The target is the DivIVA domain-containing protein from Actinomadura montaniterrae.

Target sequence: MPGQLADVRRVMALLGTARFTRARFKEGYDPAEVDGFVGRVRDWLAGDRRGLAEVVGADDVRARSFTLRRLRETYDKDEVDAFLAALETELRRTGYV

Starting binder, an antibody Fv with VH and VL chains: VH: QVQLVQSGAEVKKPGSSVKVSCKASGYTFTNLSINWVRQAPGQGLEWIGQIDPYYDRTNYNAKFQGRVTITVDKSTTTAYMELSSLRSEDTAVYFCAGRLYSSYNPLPDYWGQGTTVTVSS VL: DIQMTQSPSSLSASVGDRVTITCKASQDVYFYVAWYQQKPGKAPKFLIYYANDLGWGVPDRFSGSGSGTDFTLTISSLQPEDFATYFCQQSFSFPYTFGQGTKLEIK

Structure prediction before any mutation:
């Protein structure tokens, strides 16, 4: 019980470091989709998690994919994938699945 | 650029309800969190709640004890805040504020012009 | 709820002065603090997000610092248009909460 609150703070800290290199001439993820996901996870963690039916668990993060784009500004795919892996790890540590 | 246009001023009696609208234009709803904030005369800012229009998910300030309902009509890109069982202390300017989700760079906050709600006998 | 306590509640300064406003959170909010400027009769205007990230279009004389519980907004060289009330706000957990405001008056 006490560790759950401390673990939420660690995930919130991780979310605040989500920064990705941008590219135009290389395939990458749609920035709006990535930003939308990260922002929604942040809001979910900020609220009363007991009342939310749509839990963003480690399995959801592991399965998460975004639209690949080219010929427009994108986020580096490898950086986003690494961030999602770190997020999955922290969510499993907190017991959110 | 996002524009938020709110419904006009309201004068209400104690015990009644008010529903304030906030029409968003300029961007899609998918990345816009709609927040409601009020400011009583001469006072600071008070957060009422928010809605994520993509998931239709709300969070409320418990201070309003189930008196508030925030909704969205996606077809008209309009958010609504309904406050019931009005009291004189609910007299305030009510703002809607849209924040684009961002993982890193802050984007402009978009604020409606405010809606004055006066609750008087 | 997380309380945000600003100081001072008001201050007077001259054009060109360096102005510092502080905000204390009642518990650790990491860097999830924003700063707003509000002029009479207007909606608040976003200045700073994530404690030190300058908002889009905000002059670089504004800066923010801090983490955890202690946060600072600095205006490095006060301009006449900076006459306003300033609010800090935590976005770490709902309900979002604002400081009580700091009214900045120009001498």
């Amino acid at each position: 019980m006490p560790g759950q609150l401390a673990d939420v703070r660690r995930v919130m800290a991780l979310l605040g470091t989500a920064r990705f290199t941008r590219a135009r001439f290389k395939e990458g993820y749609d920035p709006a989709e990535v930003d939308g996901f990260v922002g929604r996870v942040r809001d979910w963690l900020a609220g009363d998690r007991r009342g939310l039916a749509e839990v963003v668990g480690a399995d959801d993060v592991r399965a998460r994919s975004f639209t690949l784009r080219r010929l427009r500004e994108t986020y580096d795919k490898d950086e986003v994938d690494a961030f999602l892996a770190a997020l999955e790890t922290e969510l499993r540590r907190t017991g959110y699945v | 650029q996002v524009q938020l246009v709110q419904s006009g001023a309201e004068v209400k009696k104690p015990g009644s309800s008010v529903k304030v609208s906030c029409k968003a234009s300029g961007y899609t709803f998918t990345n816009l969190s709609i927040n409601w904030v009020r400011q009583a005369p001469g006072q600071g800012l008070e957060w009422i709640g928010q809605i994520d229009p993509y998931y239709d998910r709300t969070n409320y300030n418990a201070k309003f004890q189930g008196r508030v309902t925030i909704t969205v009509d996606k077809s008209t890109t309009t958010a609504y805040m309904e406050l019931s069982s009005l009291r004189s202390e609910d007299t305030a300017v009510y703002f809607c504020a849209g924040r684009l989700y961002s993982s890193y760079n802050p984007l402009p906050d978009y604020w409606g012009q405010g809606t004055t709600v006066t609750v008087s006998s | 709820d997380i309380q945000m306590t600003q100081s001072p509640s008001s201050l007077s300064a001259s054009v060109g002065d360096r102005v510092t406003i502080t905000c204390k959170a009642s518990q650790d909010v990491y860097f999830y603090v924003a700063w707003y400027q509000q002029k009479p009769g207007k909606a608040p205007k976003f200045l700073i997000y994530y404690a030190n990230d300058l908002g889009w279009g905000v002059p670089d004389r504004f800066s923010g610092s801090g983490s955890g519980t202690d946060f600072t907004l600095t205006i490095s060289s006060l301009q006449p248009e900076d006459f306003a009330t300033y609010f800090c706000q935590q976005s770490f957990s709902f309900p979002y909460t604002f400081g009580q405001g700091t009214k900045l008056e120009i001498k």

Everything here, from the structures to the effects on binding, is a computational prediction, and no experimental measurement was used.

The first candidate carries two VH swaps in CDR-H1, with residues numbered sequentially along each chain: T to S at position 30 and S to D at position 33. In the template, the backbone of T30 hydrogen-bonds to target R40, while S33 sits at the edge of the contact, close to target D43. The pair is predicted to be very harmful, so the template stays as it is. The model doesn't settle on a reliable placement for either new side chain. A plausible reason is charge: D33 would bring a negative group towards the target's own D43.

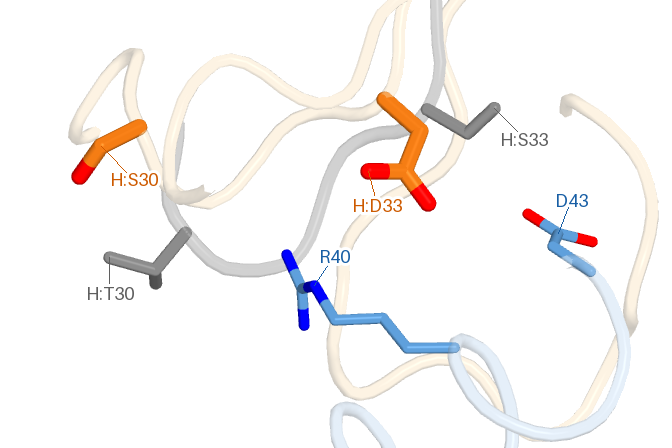
Close-up of T to S at position 30 and S to D at position 33 in VH, laid onto the earlier pose, with the old side chains gray, the new ones orange and target residues R40 and D43 blue. Each close-up shows one of several predicted models, with close polar atoms joined by dashes; only those that persist from model to model count as bonds in the text.

The next candidate has N to F at position 31 and N to E at position 59, both in VH. The N31 side chain hydrogen-bonds to the backbone of target A32 and rests against that residue. N59, in CDR-H2, only grazes target G47 and D48. This combination is predicted to be harmful, and the template is kept. Neither new residue gets a dependable position in the model. Phenylalanine has no polar group in its side chain, so the hydrogen bond to A32 can't be remade, which probably contributes.

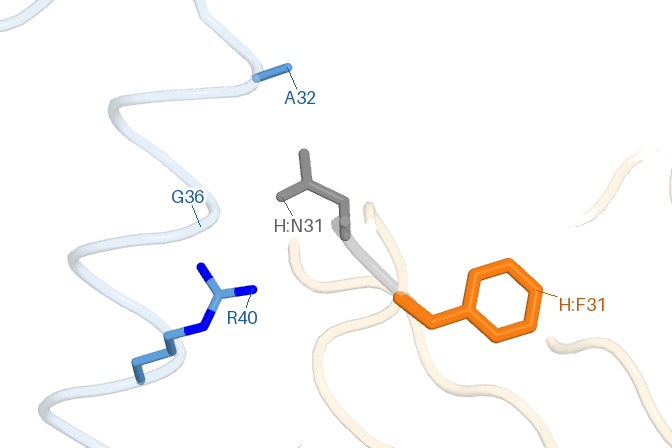
Close-up of N to F at position 31 in VH, with target residues A32, G36 and R40.

Now two swaps in CDR-H3 of VH: Y to F at position 101 and S to I at position 103. Y101 lies against target G36, G39, R40 and D43 and hydrogen-bonds to D43. S103 touches target A18 and hydrogen-bonds to D35 through both its backbone and its side chain. Together the swaps are predicted to be helpful, and they become part of the template. F101 keeps G36, G39 and R40 but gives up D43. I103 reaches A18, F20, D35 and V38. The likely gain is greasy contact between isoleucine and the nonpolar F20 and V38, though the two swaps weren't tested apart.

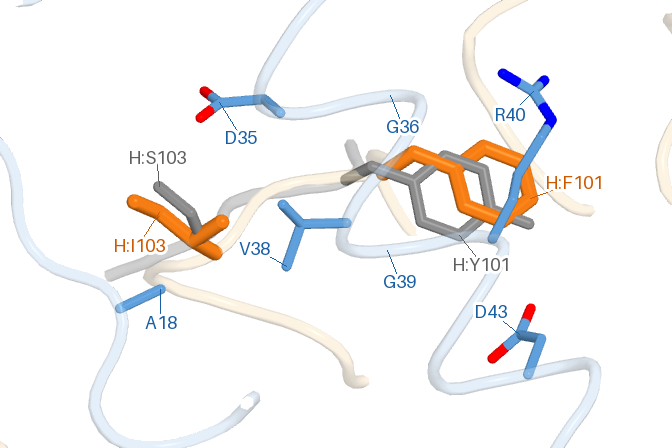
Close-up of S to I at position 103 and Y to F at position 101 in VH, with target residues A18, D35, G36, V38, G39, R40 and D43.

This candidate pairs Y to F at position 55 in VH with F to I at position 94 in VL. Y55 leans on target R40. F94, in CDR-L3, covers target D43, A46 and G47, and its backbone bonds to the backbone of A46. The prediction is harmful, and the template is unchanged. The binder shifts on the target. F55 touches R40, V56 and D60, and the backbones of VH S102 and I103 pick up hydrogen bonds to R42, but I94 has no lasting contact. Losing the aromatic ring at position 94 is a reasonable suspect.

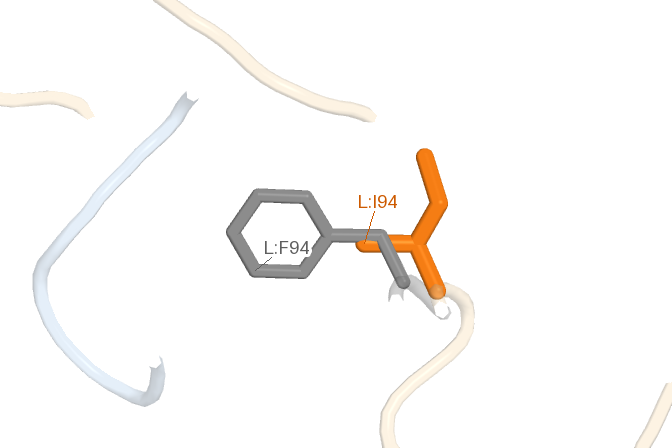
Close-up of F to I at position 94 in VL, with the old binder laid onto the new pose and no target residue close enough to be drawn.

Here F to N at position 101 in VH comes with F to Y at position 94 in VL. F101 covers target G36, G39 and R40, and F94 has the contacts just described. The pair is predicted to be harmful and isn't carried forward. N101 only skims D35, G36 and R40. Y94 keeps its backbone bond to A46 and its contact with A46 and G47, but not D43. VH Y55 gains V55 and VL Y96 gains A46, while the T30 backbone bond to R40 disappears. Asparagine is smaller and more polar than phenylalanine, which probably costs contact at position 101.

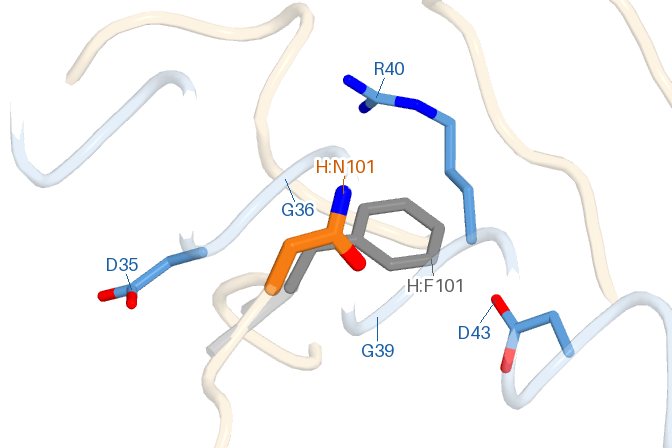
Close-up of F to N at position 101 in VH, with target residues D35, G36, G39, R40 and D43.

Three swaps arrive together: D to G at position 52 and I to L at position 103 in VH, and Y to F at position 32 in VL. D52 forms a salt bridge with target R40. I103 sits among A18, F20, D35 and V38. The Y32 side chain hydrogen-bonds to the backbone of target M12 and G16, and its ring touches M12 and R42. The set is predicted to be strongly harmful, and the template remains. The model offers no trustworthy contacts for the new residues. Glycine has no charged side chain to pair with R40, so that loss is a likely part of the damage.

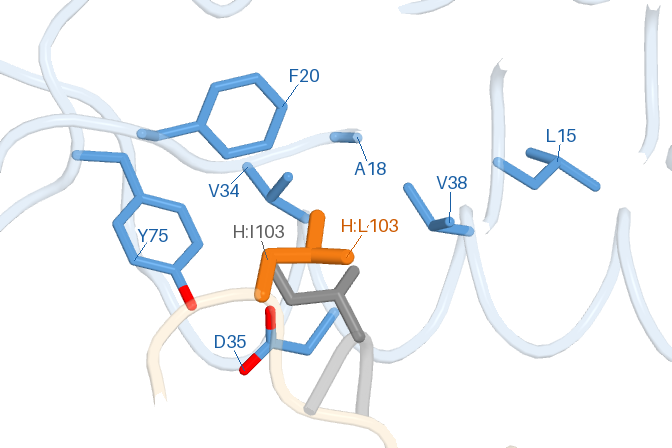
Close-up of I to L at position 103 in VH, with target residues L15, A18, F20, V34, D35, V38 and Y75.

The next VH pair is Y to N at position 55 and F to Y at position 101. Y55 leans on target R40, and F101 covers G36, G39 and R40. This candidate is predicted to be helpful and becomes the new template. N55 has only a light touch on R40. Y101 rests on G39 and hydrogen-bonds to D43, and the N31 side chain shows its bond to the A32 backbone again. The contacts don't clearly explain the gain, because some are lost as others appear, and neither swap is isolated.

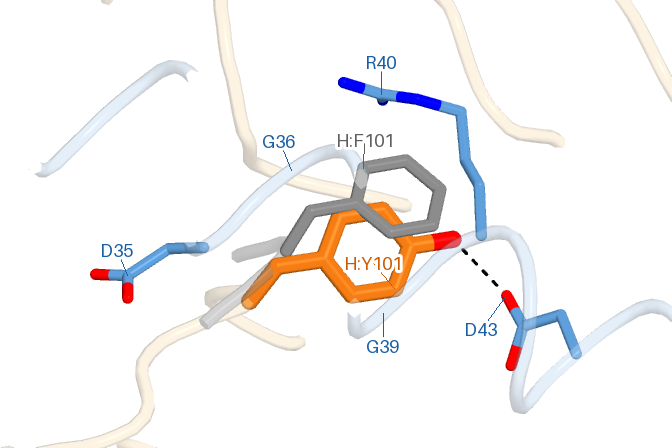
Close-up of F to Y at position 101 in VH, with target residues D35, G36, G39, R40 and D43.

Next come S to D at position 102 in VH and F to P at position 94 in VL. S102 has only slight contact with target D35. F94 still covers D43, A46 and G47 and holds the backbone bond to A46. A large harmful effect is predicted, and the template stands. D102 places its negative charge near D35, which is also negative. P94 keeps only A46 and loses the backbone bond, while Y101 adds contact with R40. Repulsion between the two acids may explain part of the loss.

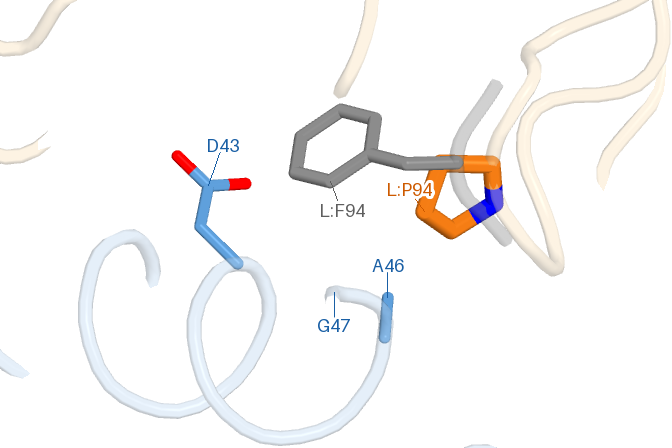
Close-up of F to P at position 94 in VL, with target residues D43, A46 and G47.

Another candidate combines R to Q at position 57 in VH with F to Y at position 92 in VL. R57, in CDR-H2, lies against target W44, while F92 touches R9 and M12. The result is predicted to be very harmful, and neither swap is kept. The binder moves: Q57 grazes E54, and Y92 grazes A46 and G47. VL F31 loses T17 and VL Y32 loses R42, although Y101 gains R40. With so much moving at once, the contacts can't say which swap matters more.

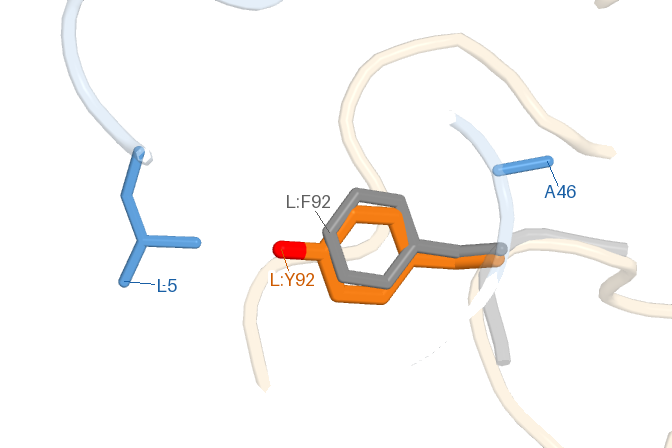
Close-up of F to Y at position 92 in VL, with the old binder laid onto the new pose and target residues L5 and A46.

Back in CDR-H3 of VH, the swaps are I to R at position 103 and Y to F at position 104. I103 touches target R19, F20, D35 and V38, with a backbone hydrogen bond to D35. Y104 uses its side chain to bond to the F20 backbone and also meets F20, R22 and Y75. The pair is predicted to be harmful, so the template holds. R103 finds no stable contact. F104 touches F20, D35, V38 and Y75, and VL Y50 reaches G16. A charged arginine probably suits the nonpolar F20 and V38 less well than isoleucine does.

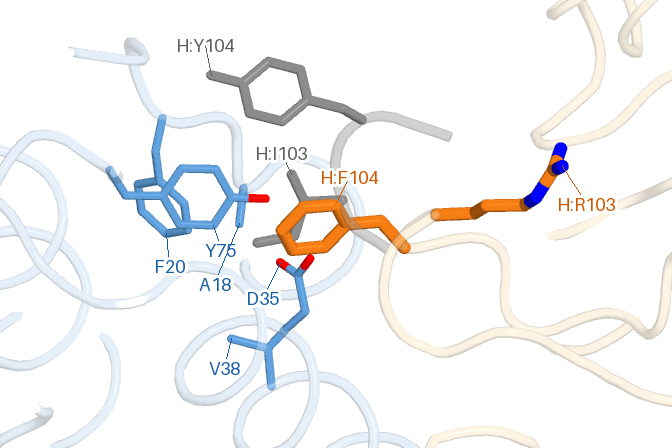
Close-up of Y to F at position 104 and I to R at position 103 in VH, with the old binder laid onto the new pose and target residues A18, F20, D35, V38 and Y75.

This candidate has T to N at position 30 and I to L at position 103 in VH, plus Y to F at position 30 in VL. VH T30 is only loosely near target R40, I103 has the contacts just given, and VL Y30 touches R9 and A13. The trio is predicted to be harmless, with no real change, and the template isn't replaced. The backbone of N30 bonds to R40. L103 meets F20, D35, V38 and Y75, with its backbone bonding to R19. VL F30 keeps R9 and A13, and VH Y101 gains R40. Leucine and isoleucine are alike in size and greasiness, which fits the small effect.

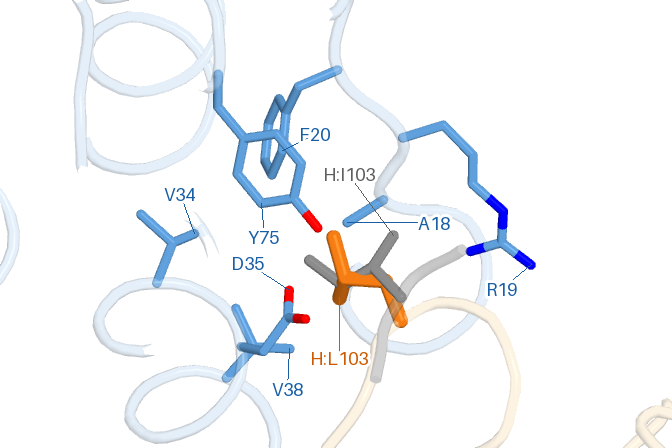
Close-up of I to L at position 103 in VH, with target residues A18, R19, F20, V34, D35, V38 and Y75.

Next are I to K at position 103 in VH and F to L at position 94 in VL. I103 sits by R19, F20, D35 and V38, and F94 covers D43, A46 and G47. The prediction is strongly harmful, and the template is unchanged. K103 makes no lasting contact. L94 keeps the A46 backbone bond and touches A46 and G47, but not D43. Y101 gains R40 and VL D53 gains a salt bridge with R19, while VH N31 loses its A32 bond and VL F31 loses T17. Lysine's charge is probably a poor match for the greasy part of the 103 site.

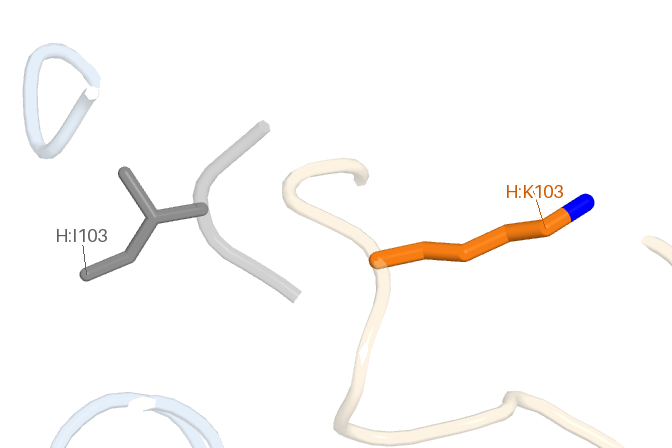
Close-up of I to K at position 103 in VH, with the old binder laid onto the new pose and no target residue close enough to be drawn.

Three VL swaps follow: V to T at position 29, Y to H at position 30 and S to N at position 91. V29 just reaches target R9, Y30 touches R9 and A13, and the S91 backbone hydrogen-bonds to R42. Together they are predicted to be harmful, and none is retained. T29 has no stable contact, and H30 keeps A13 but not R9. N91 keeps the backbone bond and adds one from its side chain to R42. That extra bond evidently doesn't offset the rest, and the lost R9 contact may be part of the cost.

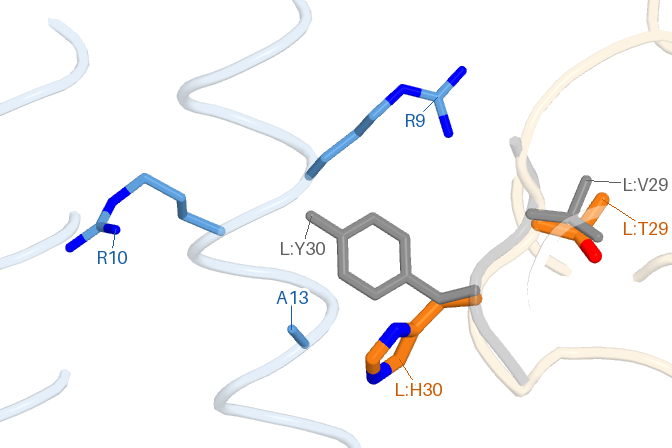
Close-up of Y to H at position 30 and V to T at position 29 in VL, with target residues R9, R10 and A13.

The swaps here are R to V at position 57 in VH and F to E at position 92 in VL. As before, R57 lies against target W44, and F92 touches R9 and M12. The pair is predicted to be very harmful, and the template is kept. The model can't place either new residue with confidence. Glutamate is charged where phenylalanine was greasy, so it is probably a poor partner for M12, even with R9 nearby.

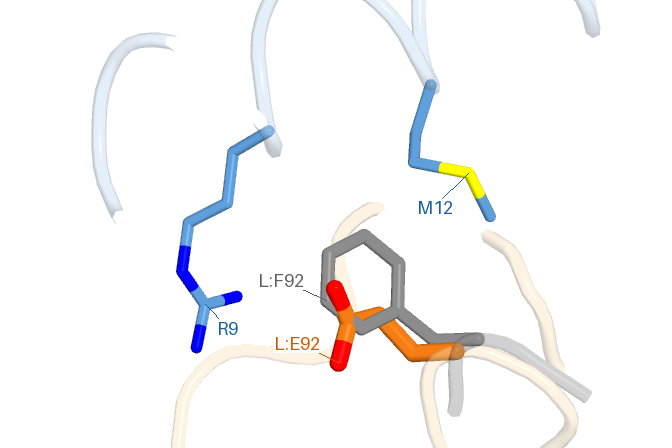
Close-up of F to E at position 92 in VL, laid onto the earlier pose, with target residues R9 and M12.

Another three-part candidate has Y to F at position 101 in VH, with Y to V at position 30 and S to W at position 91 in VL. Y101 rests on target G39 and bonds to D43, VL Y30 touches R9 and A13, and the S91 backbone bonds to R42. The set is predicted to be helpful and becomes the template. F101 covers G36, G39, R40 and D43, V30 keeps R9 and A13, and VL Y50 gains G16. W91 lies against R42, without the earlier backbone bond. A large aromatic side chain beside a positive charge is a favorable match, which may help, but the three swaps aren't separated.

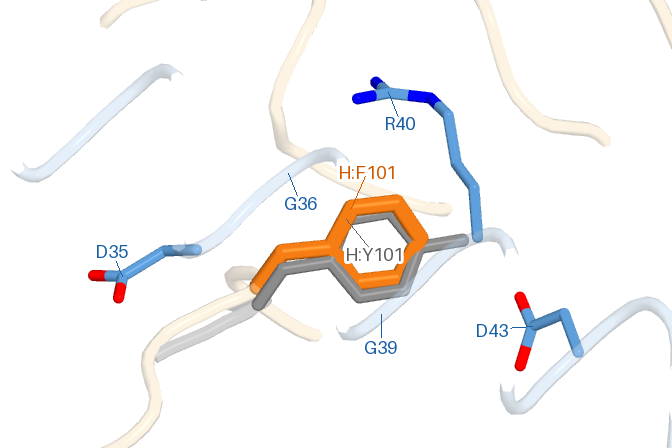
Close-up of Y to F at position 101 in VH, with target residues D35, G36, G39, R40 and D43.

Further along CDR-H3 of VH, the swaps are L to P at position 107 and P to M at position 108. Neither old residue has a stable contact with the target. The pair is predicted to be harmless, leaving things about level, and the template is not replaced. P107 and M108 make no stable contact either, though I103 loses its touch on D35. Distance from the target probably explains the small effect.

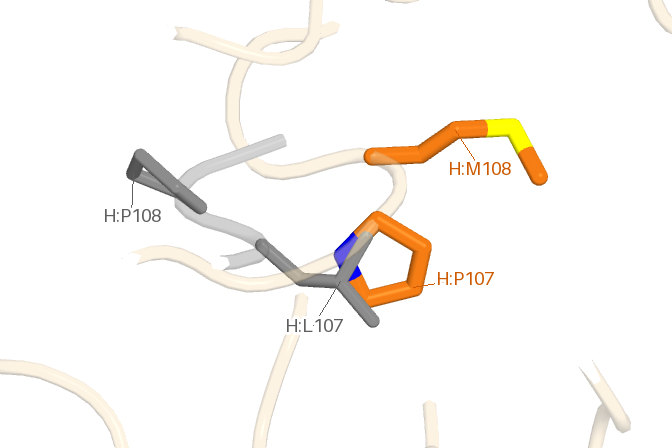
Close-up of L to P at position 107 and P to M at position 108 in VH, with no target residue close enough to be drawn.

This candidate joins D to N at position 52 in VH with D to P at position 28 in VL. D52 holds a salt bridge with target R40. VL D28 touches R9, forms a salt bridge with it and adds a backbone hydrogen bond. The pair is predicted to be severely harmful, and the template stays. No reliable arrangement emerges for the new residues. Both swaps remove a negative charge that faces a target arginine, which is the likely problem.

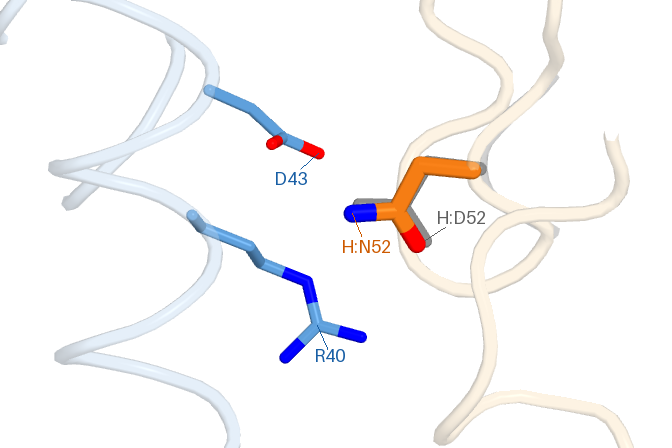
Close-up of D to N at position 52 in VH, laid onto the earlier pose, with target residues R40 and D43.

The next pair is R to N at position 57 in VH and Y to N at position 32 in VL. R57 lies against target W44. The Y32 side chain bonds to the backbone of M12 and G16, and its ring touches M12 and R42. A large harmful effect is predicted, and both swaps are dropped. N57 has no stable contact, and N32 only brushes M12. Asparagine is much smaller than either residue it replaces, so lost contact is the probable cause.

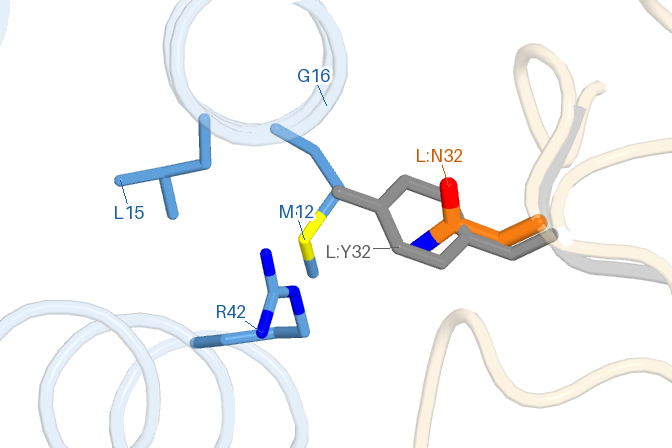
Close-up of Y to N at position 32 in VL, with target residues M12, L15, G16 and R42.

The overall best is therefore the template with N55, F101 and I103 in VH and V30 and W91 in VL. It is predicted to be a large improvement over the starting binder.

Final sequence: VH: QVQLVQSGAEVKKPGSSVKVSCKASGYTFTNLSINWVRQAPGQGLEWIGQIDPYNDRTNYNAKFQGRVTITVDKSTTTAYMELSSLRSEDTAVYFCAGRLFSIYNPLPDYWGQGTTVTVSS VL: DIQMTQSPSSLSASVGDRVTITCKASQDVVFYVAWYQQKPGKAPKFLIYYANDLGWGVPDRFSGSGSGTDFTLTISSLQPEDFATYFCQQWFSFPYTFGQGTKLEIK

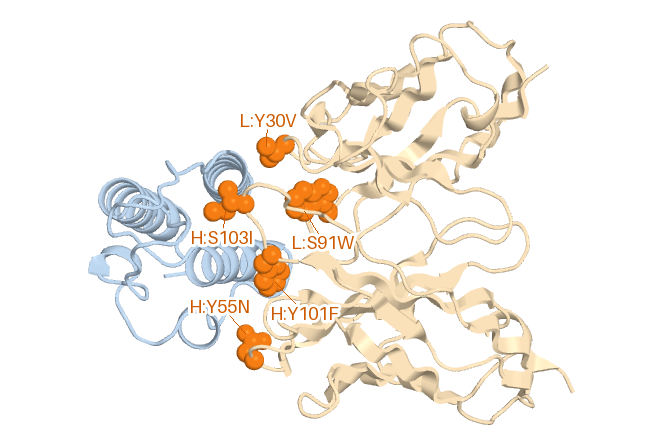
The whole final complex, with the target pale blue, the binder pale orange and the side chains that differ from the start shown as orange spheres.

The predictions favor a binder that answers this target's arginines with acids. Keep D52 in VH for R40 and D28 in VL for R9. Removing D52 is predicted to be very harmful both times, though always alongside other swaps, and D28 is tested only once, together with D52. Avoid new acids near the target's own: candidates with D33, E59 or D102 in VH all do worse, again in company.

In CDR-H3, position 101 wants an aromatic ring. Both F and Y appear in helpful sets, so the choice between them is open, while N appears in a harmful one. Position 103 wants a greasy, branched side chain near F20 and V38. Isoleucine is the one carried forward, leucine gives mixed results depending on its companions, and arginine and lysine look poor.

R57 in VH is best left alone beside W44, since every candidate that replaces it does much worse. Each also changes VL F92 or Y32, so the blame is shared. Keep those two aromatics as well, along with F94 over A46 and G47, where I, Y, P and L all fall in harmful candidates. N31 in VH is worth keeping for its bond to the A32 backbone.

VL position 30 accepts V or F against R9 and A13, but H looks doubtful. At VL 91, the broad aromatic W beside R42 is in the best design, though its own share of the gain is unknown. VH 107 and 108 lie away from the contact and seem to matter little.